Scientist: How does a helical minibinder grip a surface made largely of beta strands, where charged side chains, hydrophobic groups and exposed backbone lie side by side? Covering a polar group costs it its water, so the binder has to offer something in return. Our target is a DUF4369 domain-containing protein from Pedobacter.

Target sequence: MTIKQILPITLSLCLFMSCKKNNEKVVFNGTYKGKFIEGLTNQLVSVNAEIKFDGTDYIATNGTGIFAVENSQIKFSMAYIATMDYIGNKVLNGDYKFVIKGDSLILDRITSEINYKNQYRLKRMN

Starting binder: SEALEKWKERLKNIDYEDPEKGSEEMIDLMFEALKDPELQKYVLENLDEILARIEKALKEAKSPEVKMFVHLVKFKFLGLMEMIKRKRQ

Colleague: Every structure and binding effect we discuss is computed, and none is measured. The starting binder meets the target with helices 2 and 4. A script chooses the edits and applies them to the best design so far.

Scientist: What does E24W+F31I+K76P do?

Colleague: Predicted affinity decreases sharply, and no reliable bound arrangement emerges. Originally, binder Glu24 pairs with target Lys33, binder Phe31 covers a patch including target Lys52 and Ile59, and binder Lys76 hydrogen-bonds to the backbone of target Thr61. Proline may also distort helix 4, but the effects can't be separated.

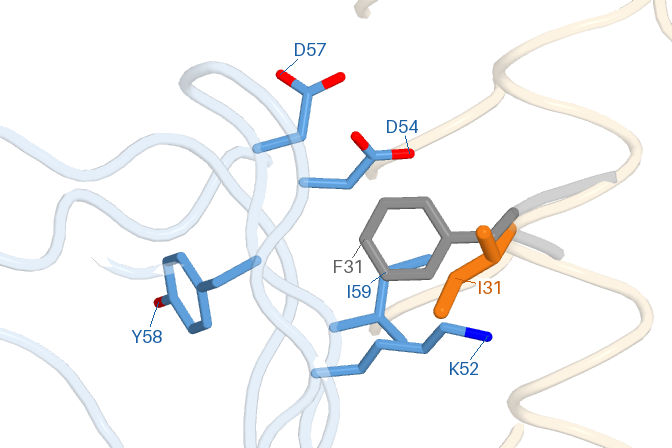
F31I overlaid on the earlier pose near target Lys52, Asp54 and Ile59, with the old side chain gray, the new one orange and target residues blue. Each close-up shows one of several predicted models, with close polar atoms joined by dashes; the text follows the consensus of the predictions, so the two can differ.

Scientist: And L78A, in helix 4?

Colleague: Computed binding is essentially unchanged. Alanine rests against target Tyr80 as leucine does, suggesting that this contact doesn't need a long side chain. We keep the starting design.

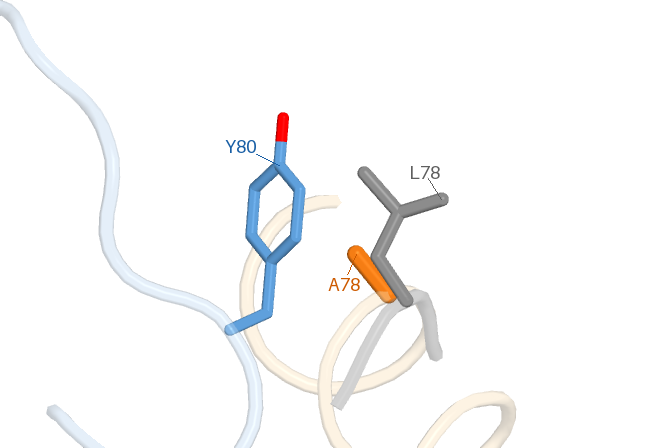
L78A beside target Tyr80.

Scientist: How about I27F+M30Q, both in helix 2?

Colleague: That design is far inferior by the score. Before the edits, binder Ile27 sits among target Glu50, Lys52, Ile59 and Ala60, while binder Met30 also touches target Ile59. Afterward, the binder's placement is uncertain. The ring may be too bulky, or glutamine too polar for that patch.

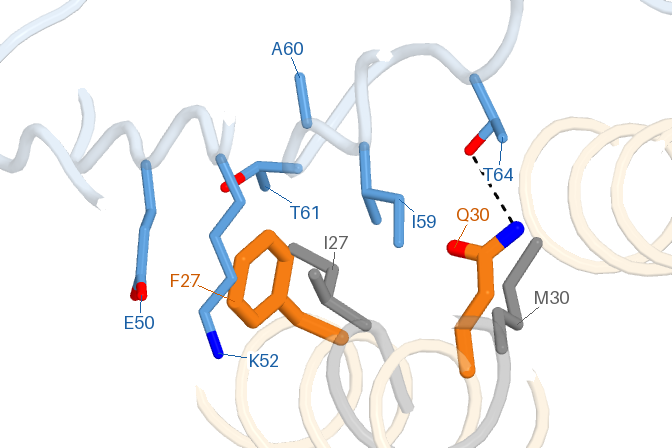
I27F+M30Q with target Glu50, Lys52, Ile59 and neighbors.

Scientist: What happens with L72I+G79A in helix 4?

Colleague: Computed binding goes up, making this the best design so far. Binder Ala79 settles against target Thr64, which glycine only grazes, and binder Lys76 gains a hydrogen bond to the backbone of target Ala60. Binder position 72 makes little contact either way. Alanine may fill a small gap and steady the helix, though neither edit is isolated.

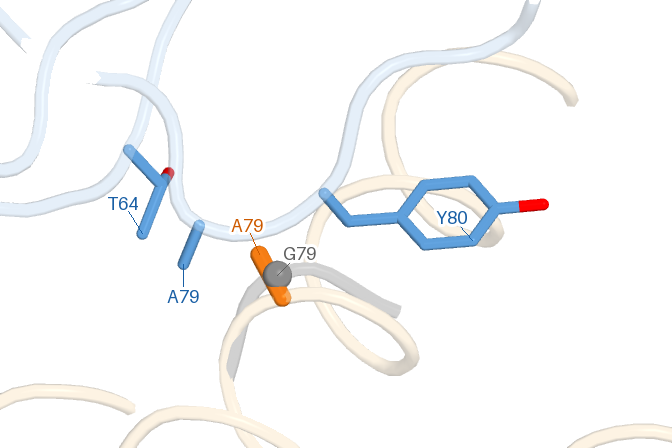
G79A near target Thr64, Ala79 and Tyr80.

Scientist: From there, what does E24V give?

Colleague: It is expected to be a much weaker binder. Glu24, on binder helix 2, forms a salt bridge with target Lys33 despite lying near the like-charged target Glu50. Valine merely brushes Glu50. Losing the bridge apparently costs more than removing the repulsion saves.

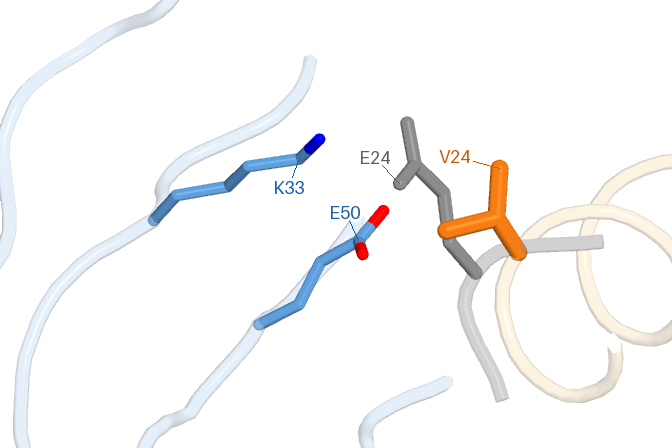
E24V with target Lys33 and Glu50.

Scientist: And E82L, toward the end of helix 4?

Colleague: Predicted affinity holds about level. The glutamate hardly reaches target Ala79, whereas leucine lies against target Tyr80, and binder Lys76 gains a hydrogen bond to target Thr64. These added contacts bring no clear benefit, so the edit isn't kept.

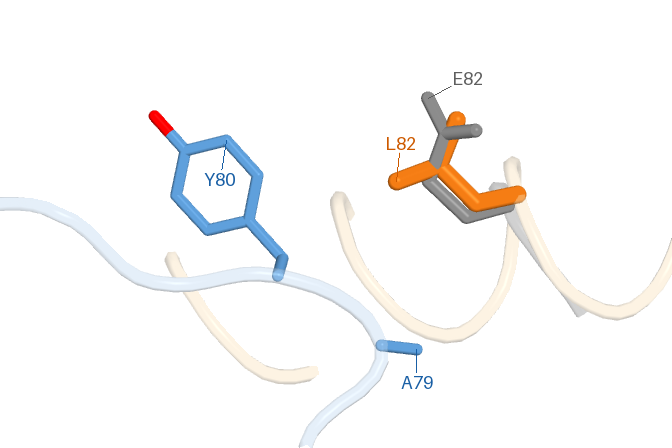
E82L beside target Ala79 and Tyr80.

Scientist: What about K76N, in the middle of that helix?

Colleague: Predicted affinity increases, and the edit is carried forward. Lysine hydrogen-bonds to the backbone of target Ala60; asparagine instead bonds to target Thr64 and the backbone of target Thr61. Its short amide can both donate and accept hydrogen bonds, which probably suits this polar stretch. Packing shifts too, with binder Leu34 now meeting target Ile59.

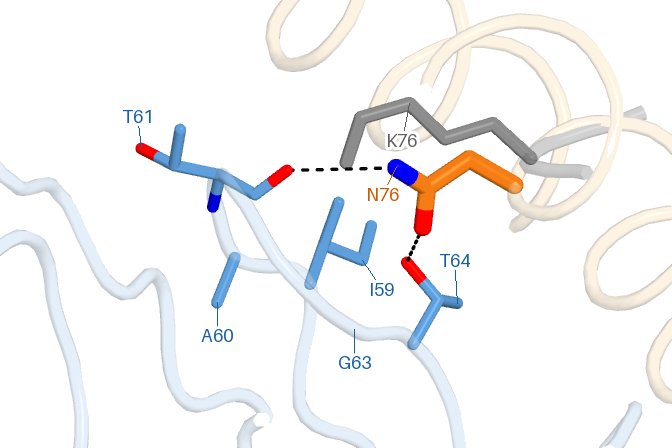
K76N among target Ala60, Thr61, Gly63 and Thr64.

Scientist: How does I27E+A79D fare?

Colleague: Computed binding goes down steeply, with no dependable model of the complex. Before the edits, binder Ile27 nestles beside target Glu50 and Ile59, and binder Ala79 against target Thr64 and Ala79. Both edits put negative charge into packed positions, where shedding water is probably costly.

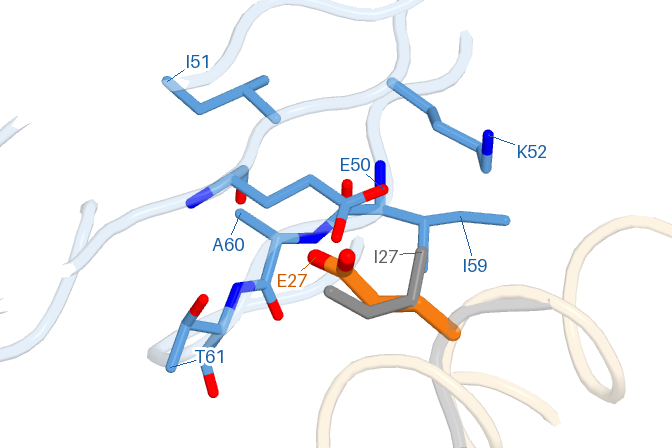
I27E overlaid on the earlier pose near target Glu50, Lys52 and Ile59.

Scientist: And E20D+I27L+R86P?

Colleague: By the score it is far inferior, and its docking is unresolved. The edits shorten binder Glu20, which hydrogen-bonds from helix 2 to target Asn48, and alter the branching of binder Ile27. Binder Arg86 only skims target Ile66, but proline there could disrupt the end of helix 4. Any of these could be responsible.

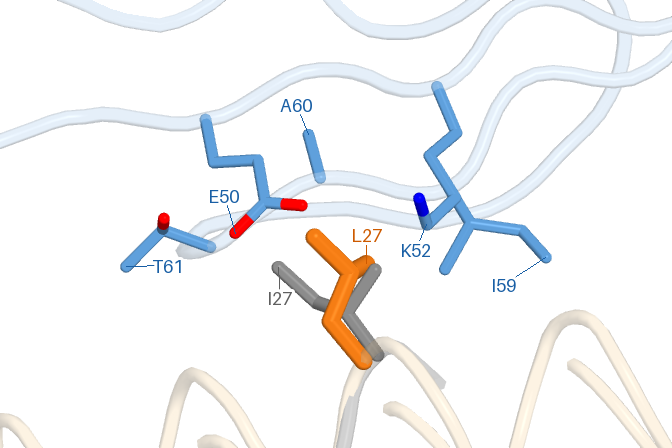
I27L placed on the earlier pose beside target Glu50, Lys52 and Ile59.

Scientist: What comes of K35H+A79V?

Colleague: Predicted affinity decreases greatly. On binder helix 2, His35 makes a hydrogen bond to target Asp54 where lysine makes a salt bridge. Binder Val79 still touches target Thr64 but trades target Ala79 for Tyr80, and binder Asp28 loses its bridge to target Lys52. Weaker charge pairing, crowding by valine, or both may outweigh the contacts gained elsewhere.

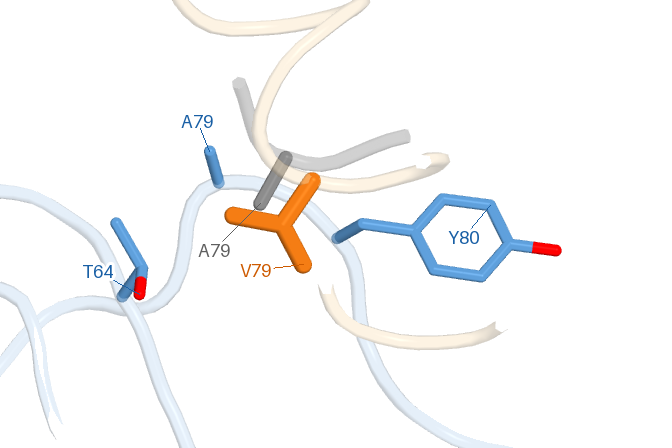
A79V with target Thr64, Ala79 and Tyr80.

Scientist: What about F31M+L34M on helix 2?

Colleague: This is expected to be a weaker binder. Its Met31 reaches target Lys52, Asp54 and Ile59, as phenylalanine does, but its Met34 has a looser hold on target Ile59 than leucine. The salt bridge between binder Lys87 and target Asp57 also disappears. Flexible methionines may seat the helix less firmly.

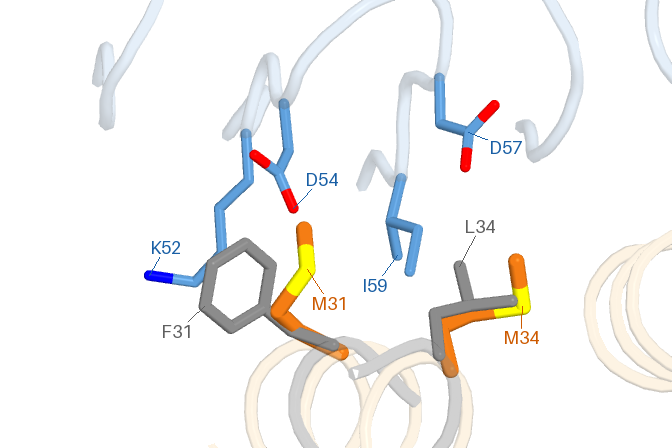
F31M+L34M near target Lys52, Asp54, Asp57 and Ile59.

Scientist: And L34W+E82Q+M83F?

Colleague: Computed binding goes down a long way, leaving no trustworthy pose. Beforehand, binder Leu34 touches target Ile59, binder Glu82 touches target Ala79, and binder Met83 fits against target Asp57, Thr64, Gly65 and Ala79. Large rings on both helices might hold the binder off the strands, though that is only an inference.

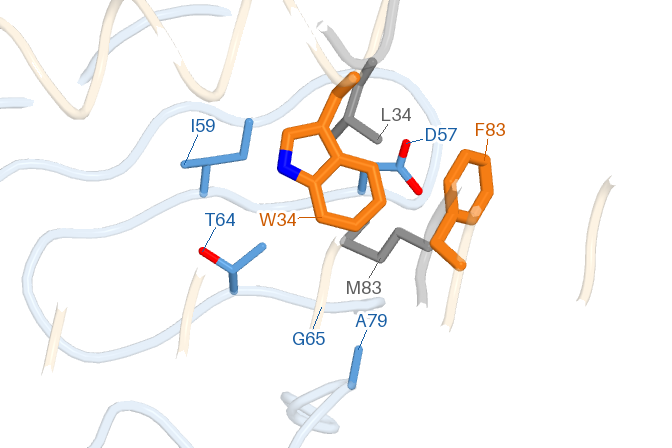
L34W+M83F overlaid on the earlier pose near target Asp57, Ile59, Thr64 and Gly65.

Scientist: How does F31M+K87E compare?

Colleague: It is much inferior by the score and can't be placed with confidence. Lys87, late in binder helix 4, pairs with target Asp57, so glutamate would likely turn attraction into repulsion. The binder also loses its Phe31 ring, so the drop can't be assigned to charge reversal alone.

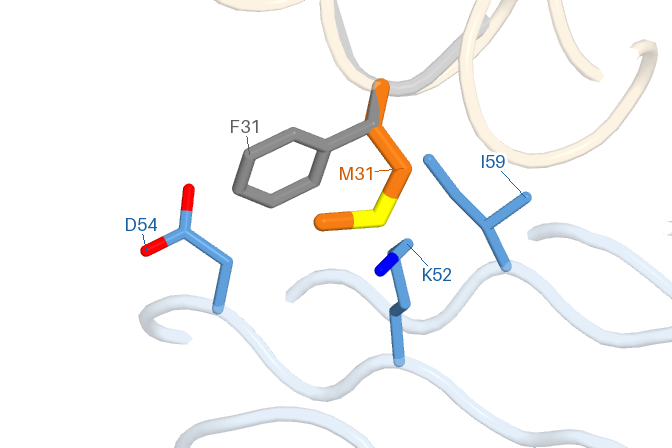
F31M set on the earlier pose with target Lys52, Asp54 and Ile59.

Scientist: What does F31L+E82K do?

Colleague: Predicted affinity decreases markedly. Binder Leu31 keeps target Asp54 and Ile59 but no longer reaches Lys52, and binder His71 loses touch with target Tyr86. At binder position 82, lysine contacts target Ala79 just as glutamate does. A flat ring may cover the target lysine's hydrocarbon stem better, although the charge swap could also matter.

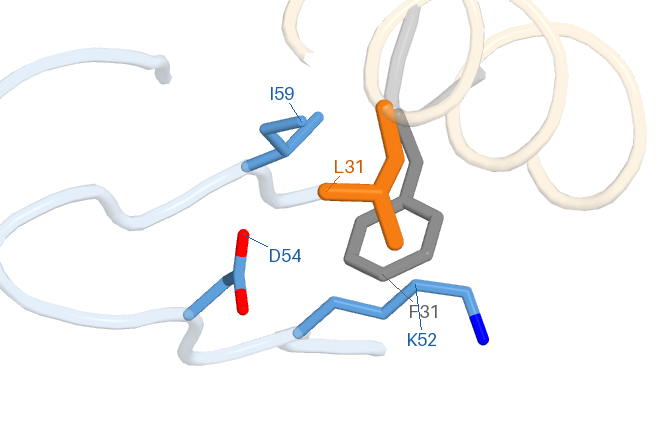
F31L beside target Lys52, Asp54 and Ile59.

Scientist: And F31Y+A79G?

Colleague: The design is about equal by the score and isn't adopted. Binder Tyr31 preserves the contacts with target Lys52, Asp54 and Ile59, while binder Gly79 gives up close packing with target Thr64 and Ala79. Perhaps alanine's methyl contributes little, or tyrosine offsets its loss, which cautions against crediting the earlier gain to G79A alone.

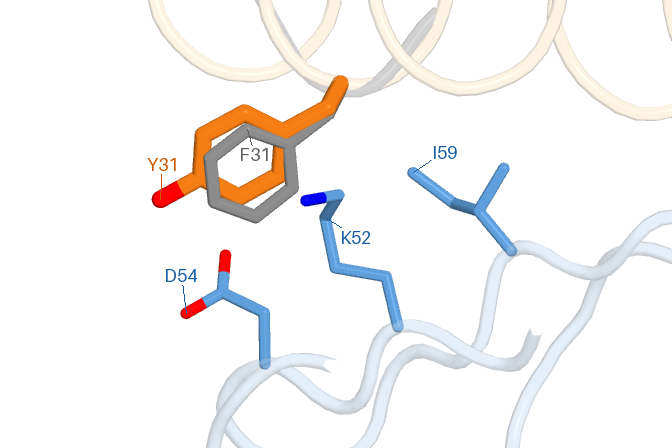
F31Y against target Lys52, Asp54 and Ile59.

Scientist: Where does I27L+F31M+R86F land?

Colleague: Computed binding goes down sharply, and the binder has no convincing position on the target. In the best design so far, binder Ile27 and Phe31 both press on target Lys52 and Ile59 from helix 2, while binder Arg86, on helix 4, scarcely meets target Ile66. Leucine and methionine keep that helix 2 surface hydrophobic but reshape it, which may spoil the fit. The new ring at binder position 86 could also contribute.

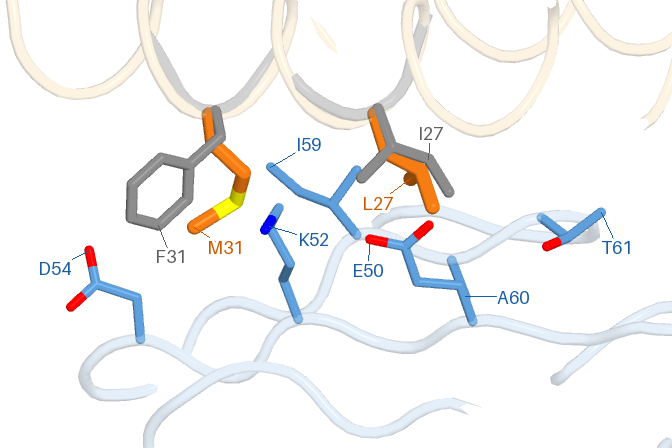
I27L+F31M overlaid on the earlier pose near target Glu50, Lys52, Asp54 and Ile59.

Scientist: What happens with K6R+M26Q+F75A?

Colleague: It is superior by the score and becomes the best design so far. Binder position 6, in helix 1, has no lasting target contact, and position 26, in helix 2, stays marginal. Binder Phe75 spans target Met78, Tyr80, Ala82 and Ile87, whereas alanine retains only Tyr80. Meanwhile, binder Ser23 and Ile27 reach target Thr61, binder Met68 reaches target Lys90, and binder Glu24 is no longer close to target Glu50. Removing the ring may let the binder settle differently, but no edit is isolated.

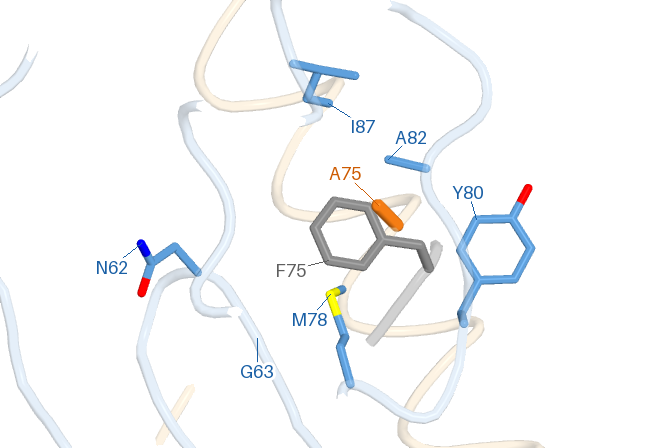
F75A among target Met78, Tyr80, Ala82 and Ile87.

Scientist: On that background, what about F31Y+A75L?

Colleague: Computed binding stays about where it is, so neither edit is kept. Binder Leu75 adds target Ile87 to its Tyr80 contact, while binder Tyr31 holds target Lys52 and Asp54 but loses Ile59. Both edits may be tolerated, or their effects may cancel.

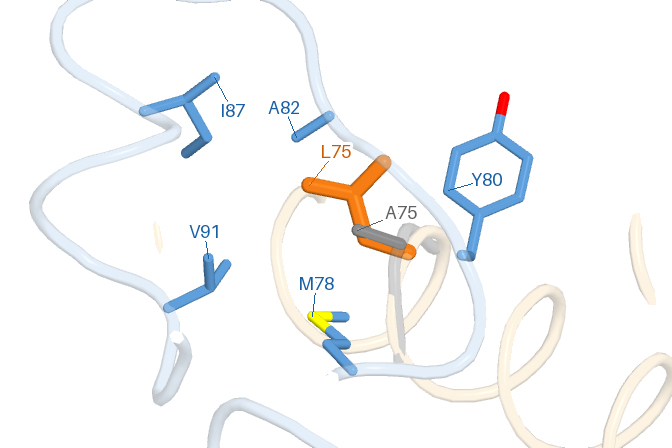
A75L near target Met78, Tyr80, Ile87 and Val91.

Scientist: And I27D?

Colleague: We expect a far weaker binder, with no well-defined bound position. Binder Ile27 lies against target Glu50, Lys52, Ile59, Ala60 and Thr61. Aspartate removes that hydrophobic surface and would bring negative charge near Glu50. Because this edit comes alone, it shows directly that the prediction is sensitive to this position.

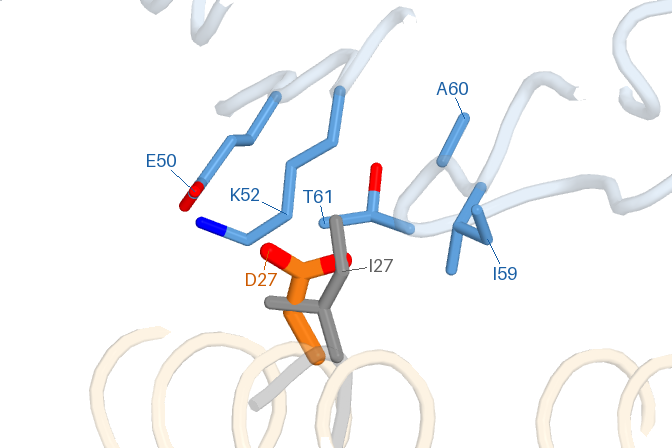
I27D overlaid on the earlier pose near target Glu50, Lys52 and Ile59.

Scientist: Which design comes out best overall?

Colleague: The one carrying K6R+M26Q+L72I+F75A+K76N+G79A. Its predicted affinity is far above that of the start, and its interface is modelled with confidence.

Final binder: SEALERWKERLKNIDYEDPEKGSEEQIDLMFEALKDPELQKYVLENLDEILARIEKALKEAKSPEVKMFVHIVKANFLALMEMIKRKRQ

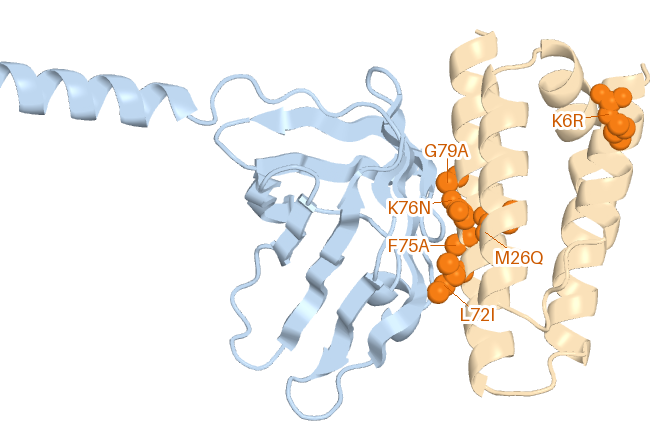
The whole final complex, with the target pale blue, the binder pale orange and side chains that differ from the start as orange spheres.

Scientist: So what does this target want from a binder?

Colleague: On helix 2, the predictions favor isoleucine at binder position 27 and an aromatic ring at 31, over target Ile59 and Lys52, with binder Leu34 alongside. Every design replacing Ile27 fares much worse. Designs with tyrosine at 31 hold level, while those with isoleucine, leucine or methionine fall, though always with other edits present.

Around that core, they favor complementary charges: binder Glu24 with target Lys33, binder Lys35 with target Asp54, and binder Lys87 with target Asp57. The Glu24 pairing has the clearest support.

On helix 4, they favor Asn76 for hydrogen bonds to the target's Ala60 to Thr64 stretch, and a small residue at binder position 79. Alanine suffices at binder 75 or 78, facing target Tyr80. The predictions argue against acidic residues at 27 and broken salt bridges and, less certainly because those edits come in combinations, against prolines in helix 4 or extra bulk at binder positions 34, 79 and 83.